Interviewer: The target is a metal-binding protein from Pseudomonas, or possibly one domain of it, and the binder is an antibody Fv.

The target sequence is: MTDERLWRLLGSDGQAYSSAEPGTLAGHRRGKRYGQLDCRAALHAIARGGYVQHRVFFLNQASAIAAGYRPCAMCMPAEYREWKRQQPL

The starting heavy and light chains are: VH: EVQLVQSGAEVKKPGASVKVSCKASGYTFTSSHIHWVRQAPGQGLEWIGGILAYDGRPIYRRKFQGRVTMTADTSTSTVYMELSSLRSEDTAVYYCARLRDFSLAYWGQGTLVTVSS VL: DVQVTQSPSSLSASVGDRVTITCRSSQSVVKIYGQYVLSWYLHKPGKAPQLLIYEASNRASGVPDRFSGSGSGTDFTLTISSLQPEDFATYYCMQRYNSRYTFGQGTKVEIK

Here is the predicted structure of the unmutated complex.
């Protein structure tokens, strides 16, 4: 039977857990932003070094939002506009 | 061996609610989403929603938002789906399934819910 | 919202026939780790659905070689190279968009 690979993800409570599913979104712990796994801005920052140590992964958008992360305006502009609309003035 | 065992068939009147259970075994319960899919007579498969057992956070198909509640009980390795304000169109076989690699690889046996006056 | 349409809605075929079923999405199917999140299922009345293909082209464990998947972008195909008696069933594709899953309407494969 298929070997059970586990992935380290961040839960809605901000704590790491082991998941049988890989993450579908990535985030940056310091900036509290989440975006696509292949976001060009994030991949460019990783290539320059230093960024990767703050990189986290989420199972889905709901988990990222619950953990207090906001969507990346560059790679998720529709989600960012919705998030911004719901912010207090 | 992964197993998903669902509660038995239900007969309900319009306007009532139904709660179907799905008991999981053979894997780390908190590491996977459990999803619910139904099939009404003569219809195709319809995804209802899913819940991550780790933190109990559900995602629902928008059509069911407000009528469906999914919960997880880690102490019994059981997921529940409750559908309220039942209509005759909710008559269907309801399946739970474990998500693996973004696909529904393991399925419960199904639970027939009949809504009739 | 995403619309997922299968073609044909039904077909009649004989044992030994090559069968091709298409799945078309109104949005490009998401790629996660370089793989399309698109799967195919077989469903017979009275039984739970069975996963056939995941990640557009990978056969699930125990699925015979006659089943194959292909495609990219918005258009995906399930092929059964030589239909067997146990393959008469309804077939569904499923995809993910915005953390939600959507099945196609199904393709019924009937004996001719």
């Amino acid at each position: 039977m298929t070997d059970e690979r586990l992935w380290r993800l961040l839960g809605s409570d901000g704590q790491a857990y082991s998941s049988a599913e890989p993450g579908t979104l990535a985030g940056h712990r310091r900036g509290k932003r989440y975006g696509q796994l292949d976001c060009r801005a994030a991949l460019h920052a990783i290539a320059r070094g230093g960024y990767v140590q703050h990189r986290v992964f989420f199972l889905n958008q709901a988990s990222a939002i619950a953990a207090g992360y906001r969507p990346c305006a560059m790679c998720m502009p529709a989600e960012y506009r919705e998030w911004k609309r719901q912010q207090p003035l | 061996e992964v197993q998903l065992v669902q509660s038995g068939a239900e007969v309900k009147k319009p306007g009532a609610s139904v709660k179907v259970s799905c008991k999981a075994s053979g894997y780390t319960f908190t590491s996977s989403h459990i999803h619910w899919v139904r099939q009404a007579p003569g219809q195709g498969l319809e995804w209802i929603g899913g819940i991550l057992a780790y933190d109990g956070r559900p995602i629902y198909r928008r059509k069911f938002q407000g009528r469906v509640t999914m919960t997880a009980d880690t102490s019994t390795s059981t997921v529940y789906m409750e559908l309220s304000s039942l209509r005759s169109e909710d008559t269907a076989v309801y399946y739970c399934a474990r998500l693996r690699d973004f696909s529904l690889a393991y399925w419960g046996q199904g639970t027939l819910v009949t809504v009739s006056s | 919202d995403v619309q997922v349409t299968q073609s044909p809605s039904s077909l009649s075929a004989s044992v030994g026939d090559r069968v091709t079923i298409t799945c078309r999405s109104s949005q490009s199917v998401v790629k996660i780790y370089g793989q399309y999140v698109l799967s195919w299922y077989l469903h017979k009345p009275g039984k739970a659905p069975q996963l056939l293909i995941y990640e557009a082209s990978n056969r699930a464990s125990g699925v015979p070689d006659r089943f194959s998947g292909s495609g990219s972008g918005t258009d995906f195909t399930l092929t059964i190279s030589s239909l067997q008696p146990e393959d008469f069933a309804t077939y569904y594709c499923m995809q993910r968009y915005n953390s939600r899953y959507t099945f196609g309407q199904g393709t019924k494969v009937e004996i001719k």

Where does the antibody sit?

Designer: Mainly on the target's strands and loops from G11 to T24, reaching also to E4 and a patch around L59 and N60. All the structures and binding outcomes here come from computation, not measurement. Numbering runs sequentially along each chain; antibody residues are marked heavy or light, and the rest are the target's.

Interviewer: Round one makes heavy L52D and heavy D101K. What happens?

Designer: Heavy L52 rests against Y17 and L59, while heavy D101 makes a backbone hydrogen bond to E21, despite their like charges. Predicted binding is weaker, so the start remains the incumbent. No reliable pose emerges, though a carboxylate may be ill suited to leucine's hydrophobic surroundings.

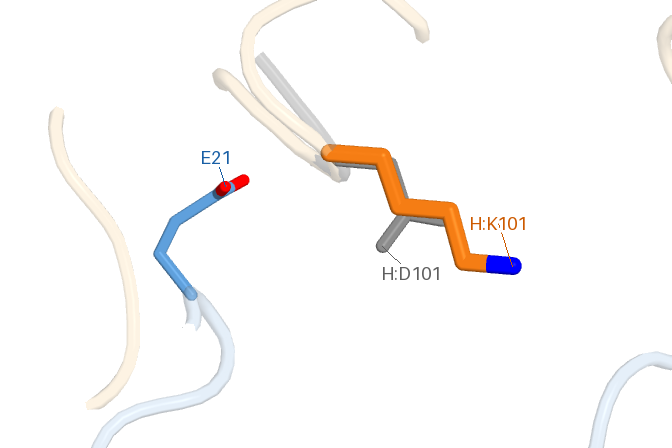
Heavy D101K is overlaid on the earlier pose near target E21, with the old side chain gray, the new one orange and the target blue. Here and below, any dashes link polar atoms that lie close in one sampled model; only those that persist from model to model count as bonds in the text.

Interviewer: What about heavy S31F with heavy R98W?

Designer: Heavy S31 lies against S19 and makes backbone hydrogen bonds with S19 and A20; heavy R98 forms a salt bridge with E4. The pair gives a predicted loss. The new contacts are uncertain, but crowding by the large rings or removal of the charge pair could be responsible.

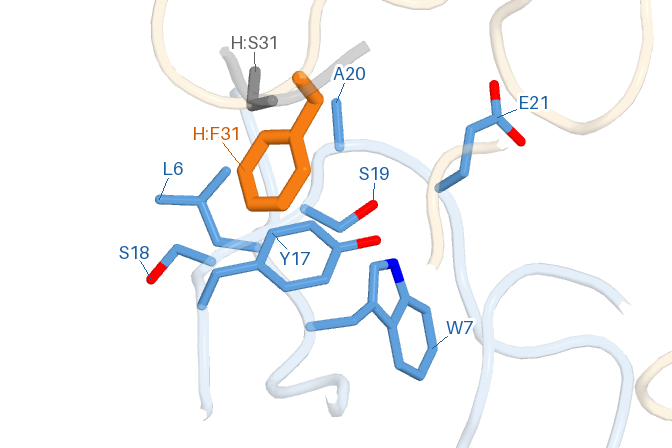
Heavy S31F is overlaid on the earlier pose beside target S18, S19 and A20.

Interviewer: Round three combines heavy H33Y and light R96Y. How does it fare?

Designer: Heavy H33 touches L59, and light R96 contacts and hydrogen-bonds to T24. The variant is a far better predicted binder and becomes the incumbent, carrying both substitutions forward.

Heavy Y33 keeps the L59 contact and adds a hydrogen bond to N60, while light Y96 leaves T24 and just grazes N60. Elsewhere, heavy S31 settles against A20 and heavy L52 loses L59. Tyrosine's ring and hydroxyl seem well matched to a leucine beside an asparagine, but neither substitution can take the credit alone.

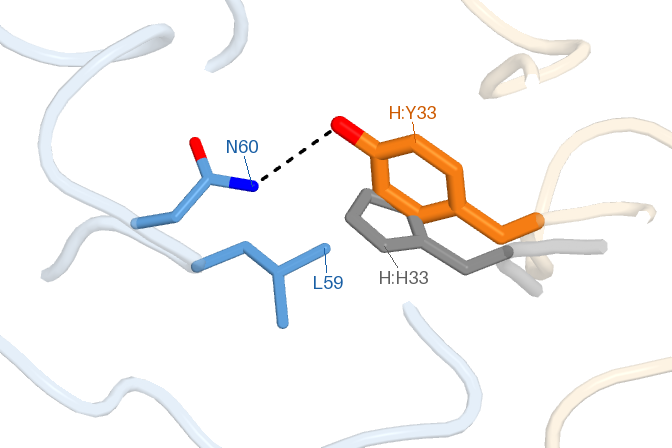
Heavy H33Y is shown with target L59 and N60.

Interviewer: And heavy L52N with heavy R100F?

Designer: In the incumbent, heavy L52 leans on Y17 and heavy R100 pairs with the charge of E4. Predicted affinity is much lower, and the placement is unresolved. Asparagine may cover the Y17 ring less well than leucine, and phenylalanine cannot form a salt bridge.

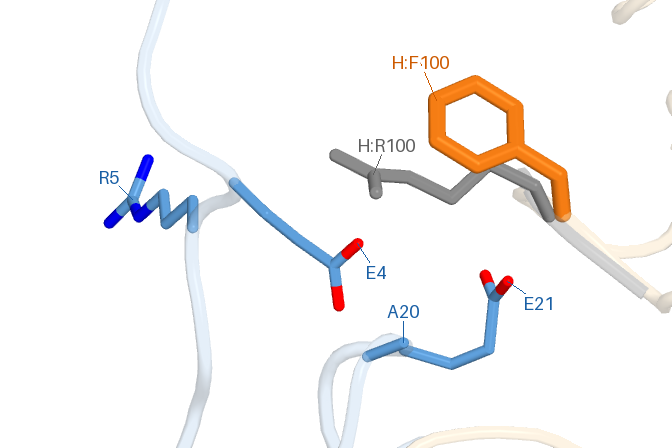
Heavy R100F is superimposed on the earlier pose near target E4, A20 and E21.

Interviewer: Round five brings heavy Y27E and heavy F102Y. Where are they?

Designer: Heavy Y27, in CDR-H1, only brushes E4. Heavy F102, in CDR-H3, nestles among E21, P22, T24 and L59, with a backbone hydrogen bond to E21. There is a large predicted loss, with no dependable structure to explain it. The added hydroxyl might not fit, or the new glutamate might repel E4.

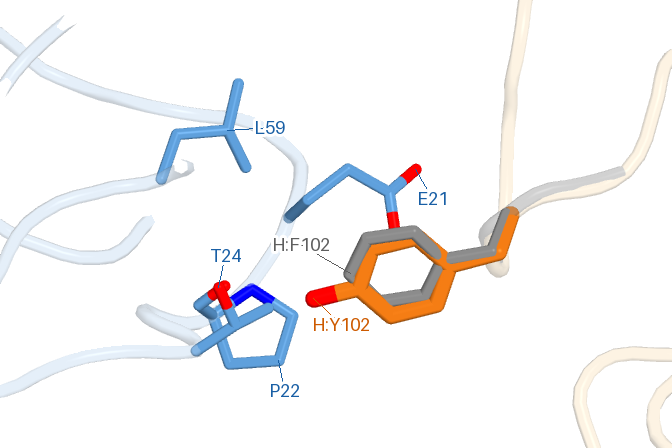
Heavy F102Y is laid onto the earlier pose among target E21, P22, T24 and L59.

Interviewer: What does heavy R100F do alongside light V37A?

Designer: Heavy R100 has its salt bridge to E4, while light V37, in CDR-L1, makes no consistent target contact. This is a poorer predicted binder. Heavy F100 lies against E4 and makes a backbone hydrogen bond to E21. Losing positive charge near those glutamates is a plausible cost, although the smaller light-chain residue could also loosen its loop.

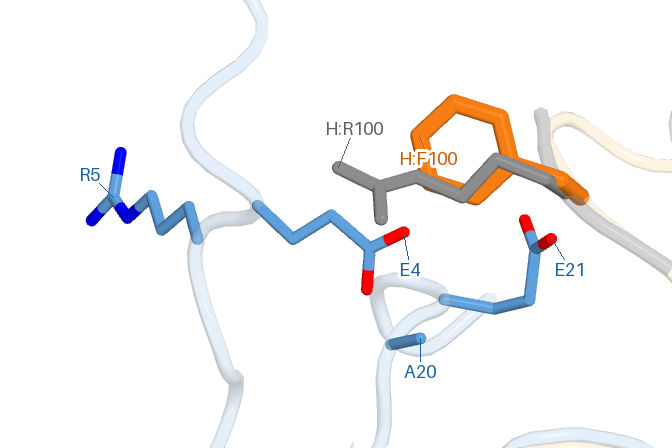
Heavy R100F appears with target E4, R5, A20 and E21.

Interviewer: Round seven pairs heavy S31D with heavy Y33F. What follows?

Designer: Heavy S31 fits against S19 and A20, hydrogen-bonding backbone to backbone with A20, and heavy Y33 spans L59 and N60. Predicted binding is much weaker. Without a trustworthy pose, I can only infer that aspartate is awkward so near the target backbone, or that the hydroxyl's bond to N60 is missed.

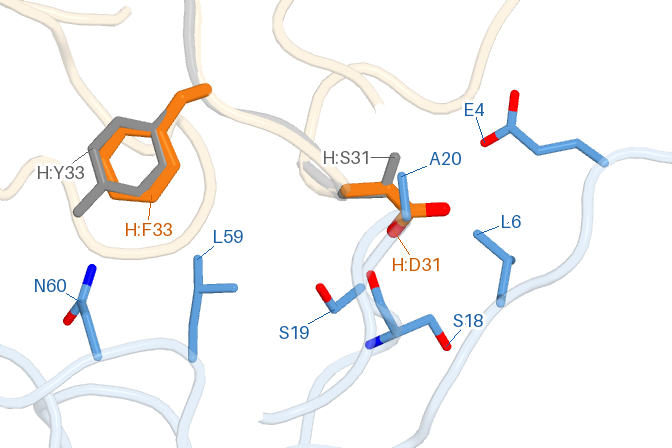
Heavy S31D and heavy Y33F are overlaid on the earlier pose with target S19, A20, L59 and N60.

Interviewer: How about heavy Y54Q and light Y33D?

Designer: Heavy Y54 covers G11, D13 and Y17 and hydrogen-bonds to D13. Light Y33 rests on P22 and L37 and hydrogen-bonds to the G23 backbone. The result is a far poorer predicted binder whose contacts are unclear. Each tyrosine offers a broad ring with a polar tip, which glutamine and aspartate probably cannot reproduce, though either change could dominate.

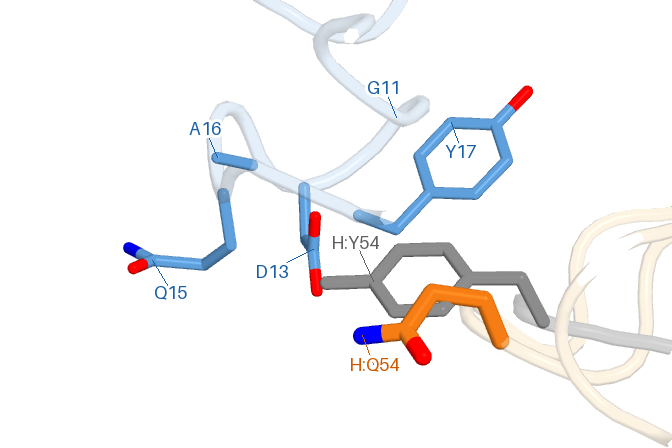
Heavy Y54Q is shown beside target G11, D13 and Y17.

Interviewer: Round nine changes neighbours, with heavy T30F and heavy S31L. What is the effect?

Designer: Heavy T30 skims Y17 and S18, and heavy S31 sits close to S19 and A20. The predicted loss is large. No clear binding geometry results, but the extra bulk may push CDR-H1 away from the target backbone.

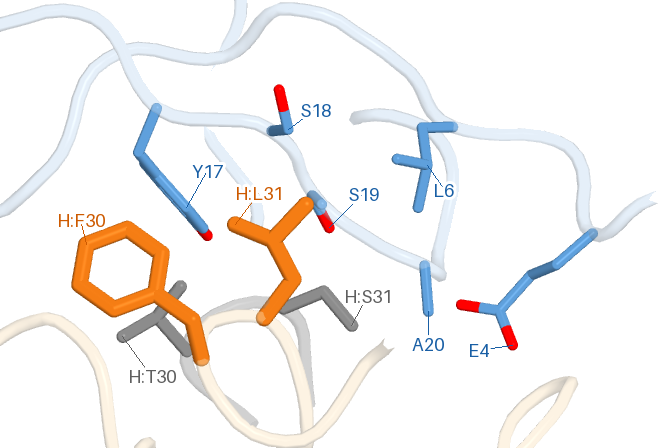
Heavy T30F and heavy S31L are placed on the earlier pose along target Y17 to A20.

Interviewer: What if heavy Y33F and heavy R100F come together?

Designer: The tyrosine contacts L59 and N60, and the arginine pairs with E4. Predicted affinity is lower. Heavy F33 keeps L59 but loses the N60 hydrogen bond, while heavy F100 has a backbone bond to E21 and no salt bridge. Either polar loss could matter. Since round six also contains heavy R100F and fares similarly, the hydroxyl's own worth remains open.

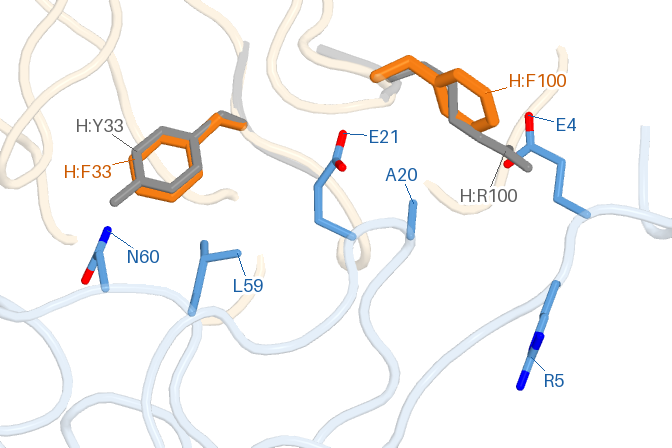
Heavy R100F and heavy Y33F appear with target E4, E21, L59 and N60.

Interviewer: Round eleven makes heavy R100K and heavy D101K. How do they compare?

Designer: Heavy R100 bridges to E4, and heavy D101 bonds through the backbone to E21 while placing a negative charge near it. Predicted binding is about the same, and the incumbent stays. Heavy K100 touches A20 without the salt bridge; heavy K101 keeps the backbone bond. Either that bridge is dispensable, or relieving the repulsion with E21 offsets its loss.

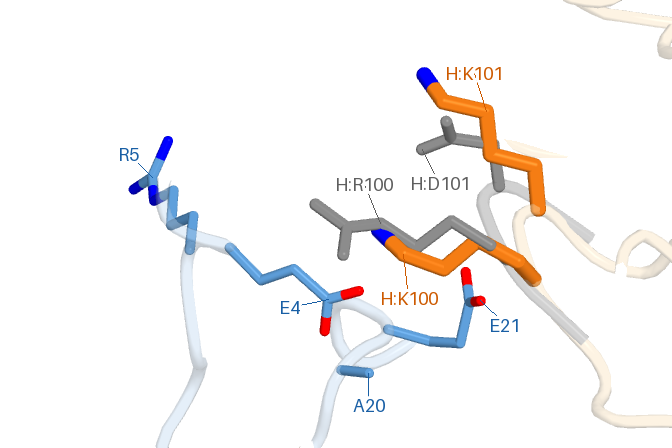
Heavy R100K and heavy D101K are shown near target E4, A20 and E21.

Interviewer: And heavy S31F with heavy Y54H?

Designer: Heavy S31 adjoins S19 and A20, while heavy Y54 lies across G11, D13 and Y17, bonding to D13. Predicted affinity is far lower, and the complex is poorly defined. Phenylalanine may crowd the serine's space, and the shorter histidine may not reach D13.

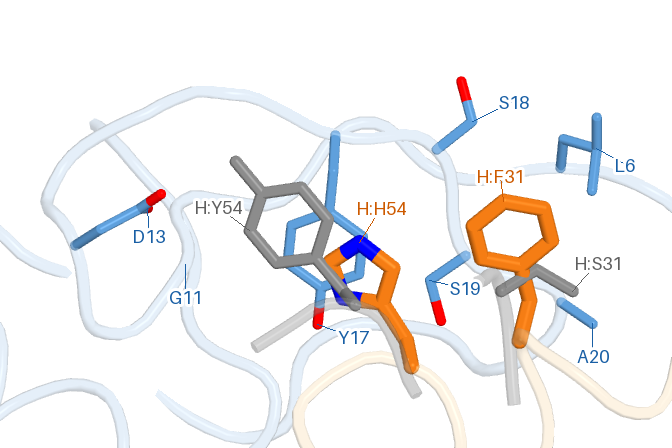
Heavy S31F and heavy Y54H are overlaid on the earlier pose near target D13, Y17, S19 and A20.

Interviewer: Round thirteen has heavy D101F and heavy L104G, both in CDR-H3. What happens?

Designer: Heavy D101 has its backbone bond to the similarly charged E21, and heavy L104 has no lasting target contact. This brings a large predicted gain, and both substitutions enter the incumbent.

Heavy F101 keeps the backbone bond and spreads against E21, P22 and T24. Heavy F102 gains W7 while giving up T24 and its own backbone bond to E21. Heavy R100 now touches E21 and light N98 touches N60, though heavy Y54 leaves G11.

The ring probably helps by replacing repulsion with packing, which lysine does not supply there in round eleven. Glycine may also let the loop adjust, so the contributions cannot be separated.

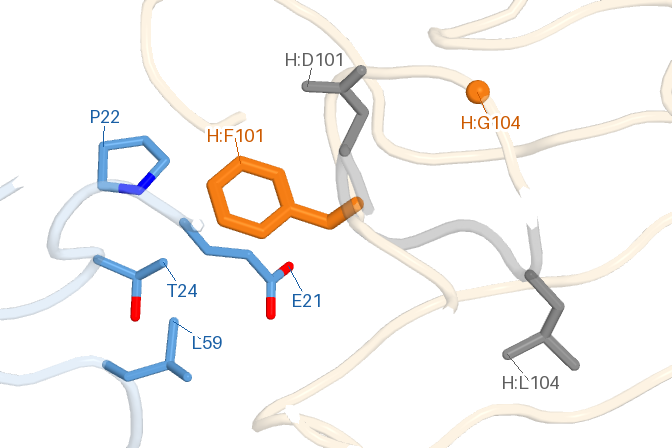
Heavy D101F and heavy L104G are shown with target E21, P22, T24 and L59.

Interviewer: What comes of heavy Y33F with heavy L52Y?

Designer: Heavy Y33 engages L59 and N60, and heavy L52 meets Y17. Predicted binding is far weaker. Heavy Y52 hydrogen-bonds to Y17 and S19 and presses against Y17, E21 and L59. Heavy F33 keeps L59 and adds packing and a backbone bond with E21, but loses the N60 bond.

Meanwhile, heavy Y54 loses its hold on D13, and heavy D55 its hydrogen bond to S12. The larger residue at heavy 52 may displace CDR-H2, making local contacts at its neighbours' expense.

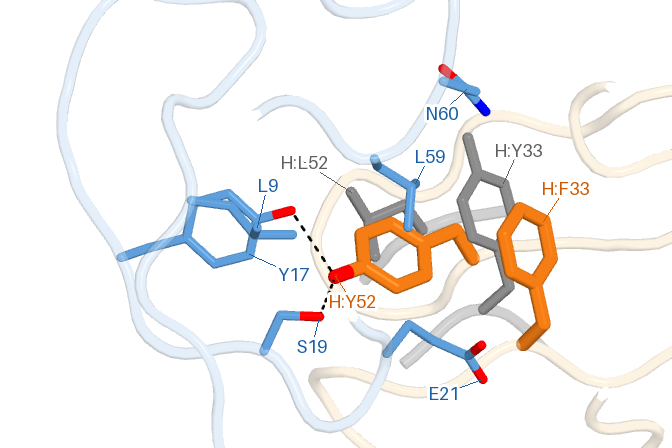
Heavy L52Y and heavy Y33F appear among target Y17, S19, E21, L59 and N60.

Interviewer: How do heavy T30W and light S99L fare?

Designer: Heavy T30 has only glancing contact with Y17 and S18, whereas light S99 sits against N60 and hydrogen-bonds to it. This is a much poorer predicted binder, with no settled pose. Leucine's side chain cannot hydrogen-bond, and tryptophan may be too bulky for that edge; either could explain it.

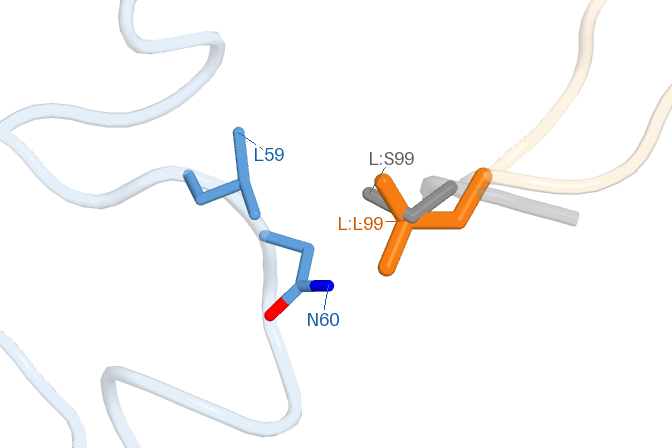
Light S99L is shown beside target L59 and N60.

Interviewer: Which design comes out best overall?

Designer: The one from round thirteen, carrying heavy H33Y, heavy D101F, heavy L104G and light R96Y. Its predicted binding is far stronger than the start's, and its interface is modelled with confidence.

Its sequences are: VH: EVQLVQSGAEVKKPGASVKVSCKASGYTFTSSYIHWVRQAPGQGLEWIGGILAYDGRPIYRRKFQGRVTMTADTSTSTVYMELSSLRSEDTAVYYCARLRFFSGAYWGQGTLVTVSS VL: DVQVTQSPSSLSASVGDRVTITCRSSQSVVKIYGQYVLSWYLHKPGKAPQLLIYEASNRASGVPDRFSGSGSGTDFTLTISSLQPEDFATYYCMQYYNSRYTFGQGTKVEIK

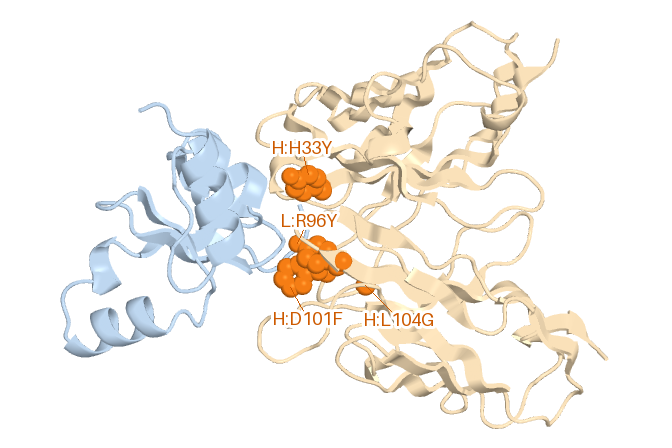
The whole final complex shows the target in pale blue and the binder in pale orange, with side chains that differ from the start as orange spheres.

Interviewer: So what does this target want from a binder?

Designer: The predictions favor aromatic packing edged with hydrogen bonds, though paired substitutions make each positional preference an inference. Phenylalanines at heavy 101 and 102 cover the surface around E21 and P22, accompanied by glycine at heavy 104. Tyrosine suits heavy 33 against L59 and N60, heavy 54 against D13 and Y17, and light 33 against P22, G23 and L37.

Around these, they favor small residues at heavy 30 and 31, leucine at heavy 52, positive charge at heavy 98 and 100 near E4, and polar side chains at light 98 and 99 by N60 and Q61. They argue against bulk beside S19 and A20, an acid facing E21, swapping the contacting tyrosines for smaller residues, and new contacts that cost CDR-H2 its bonds to S12 and D13.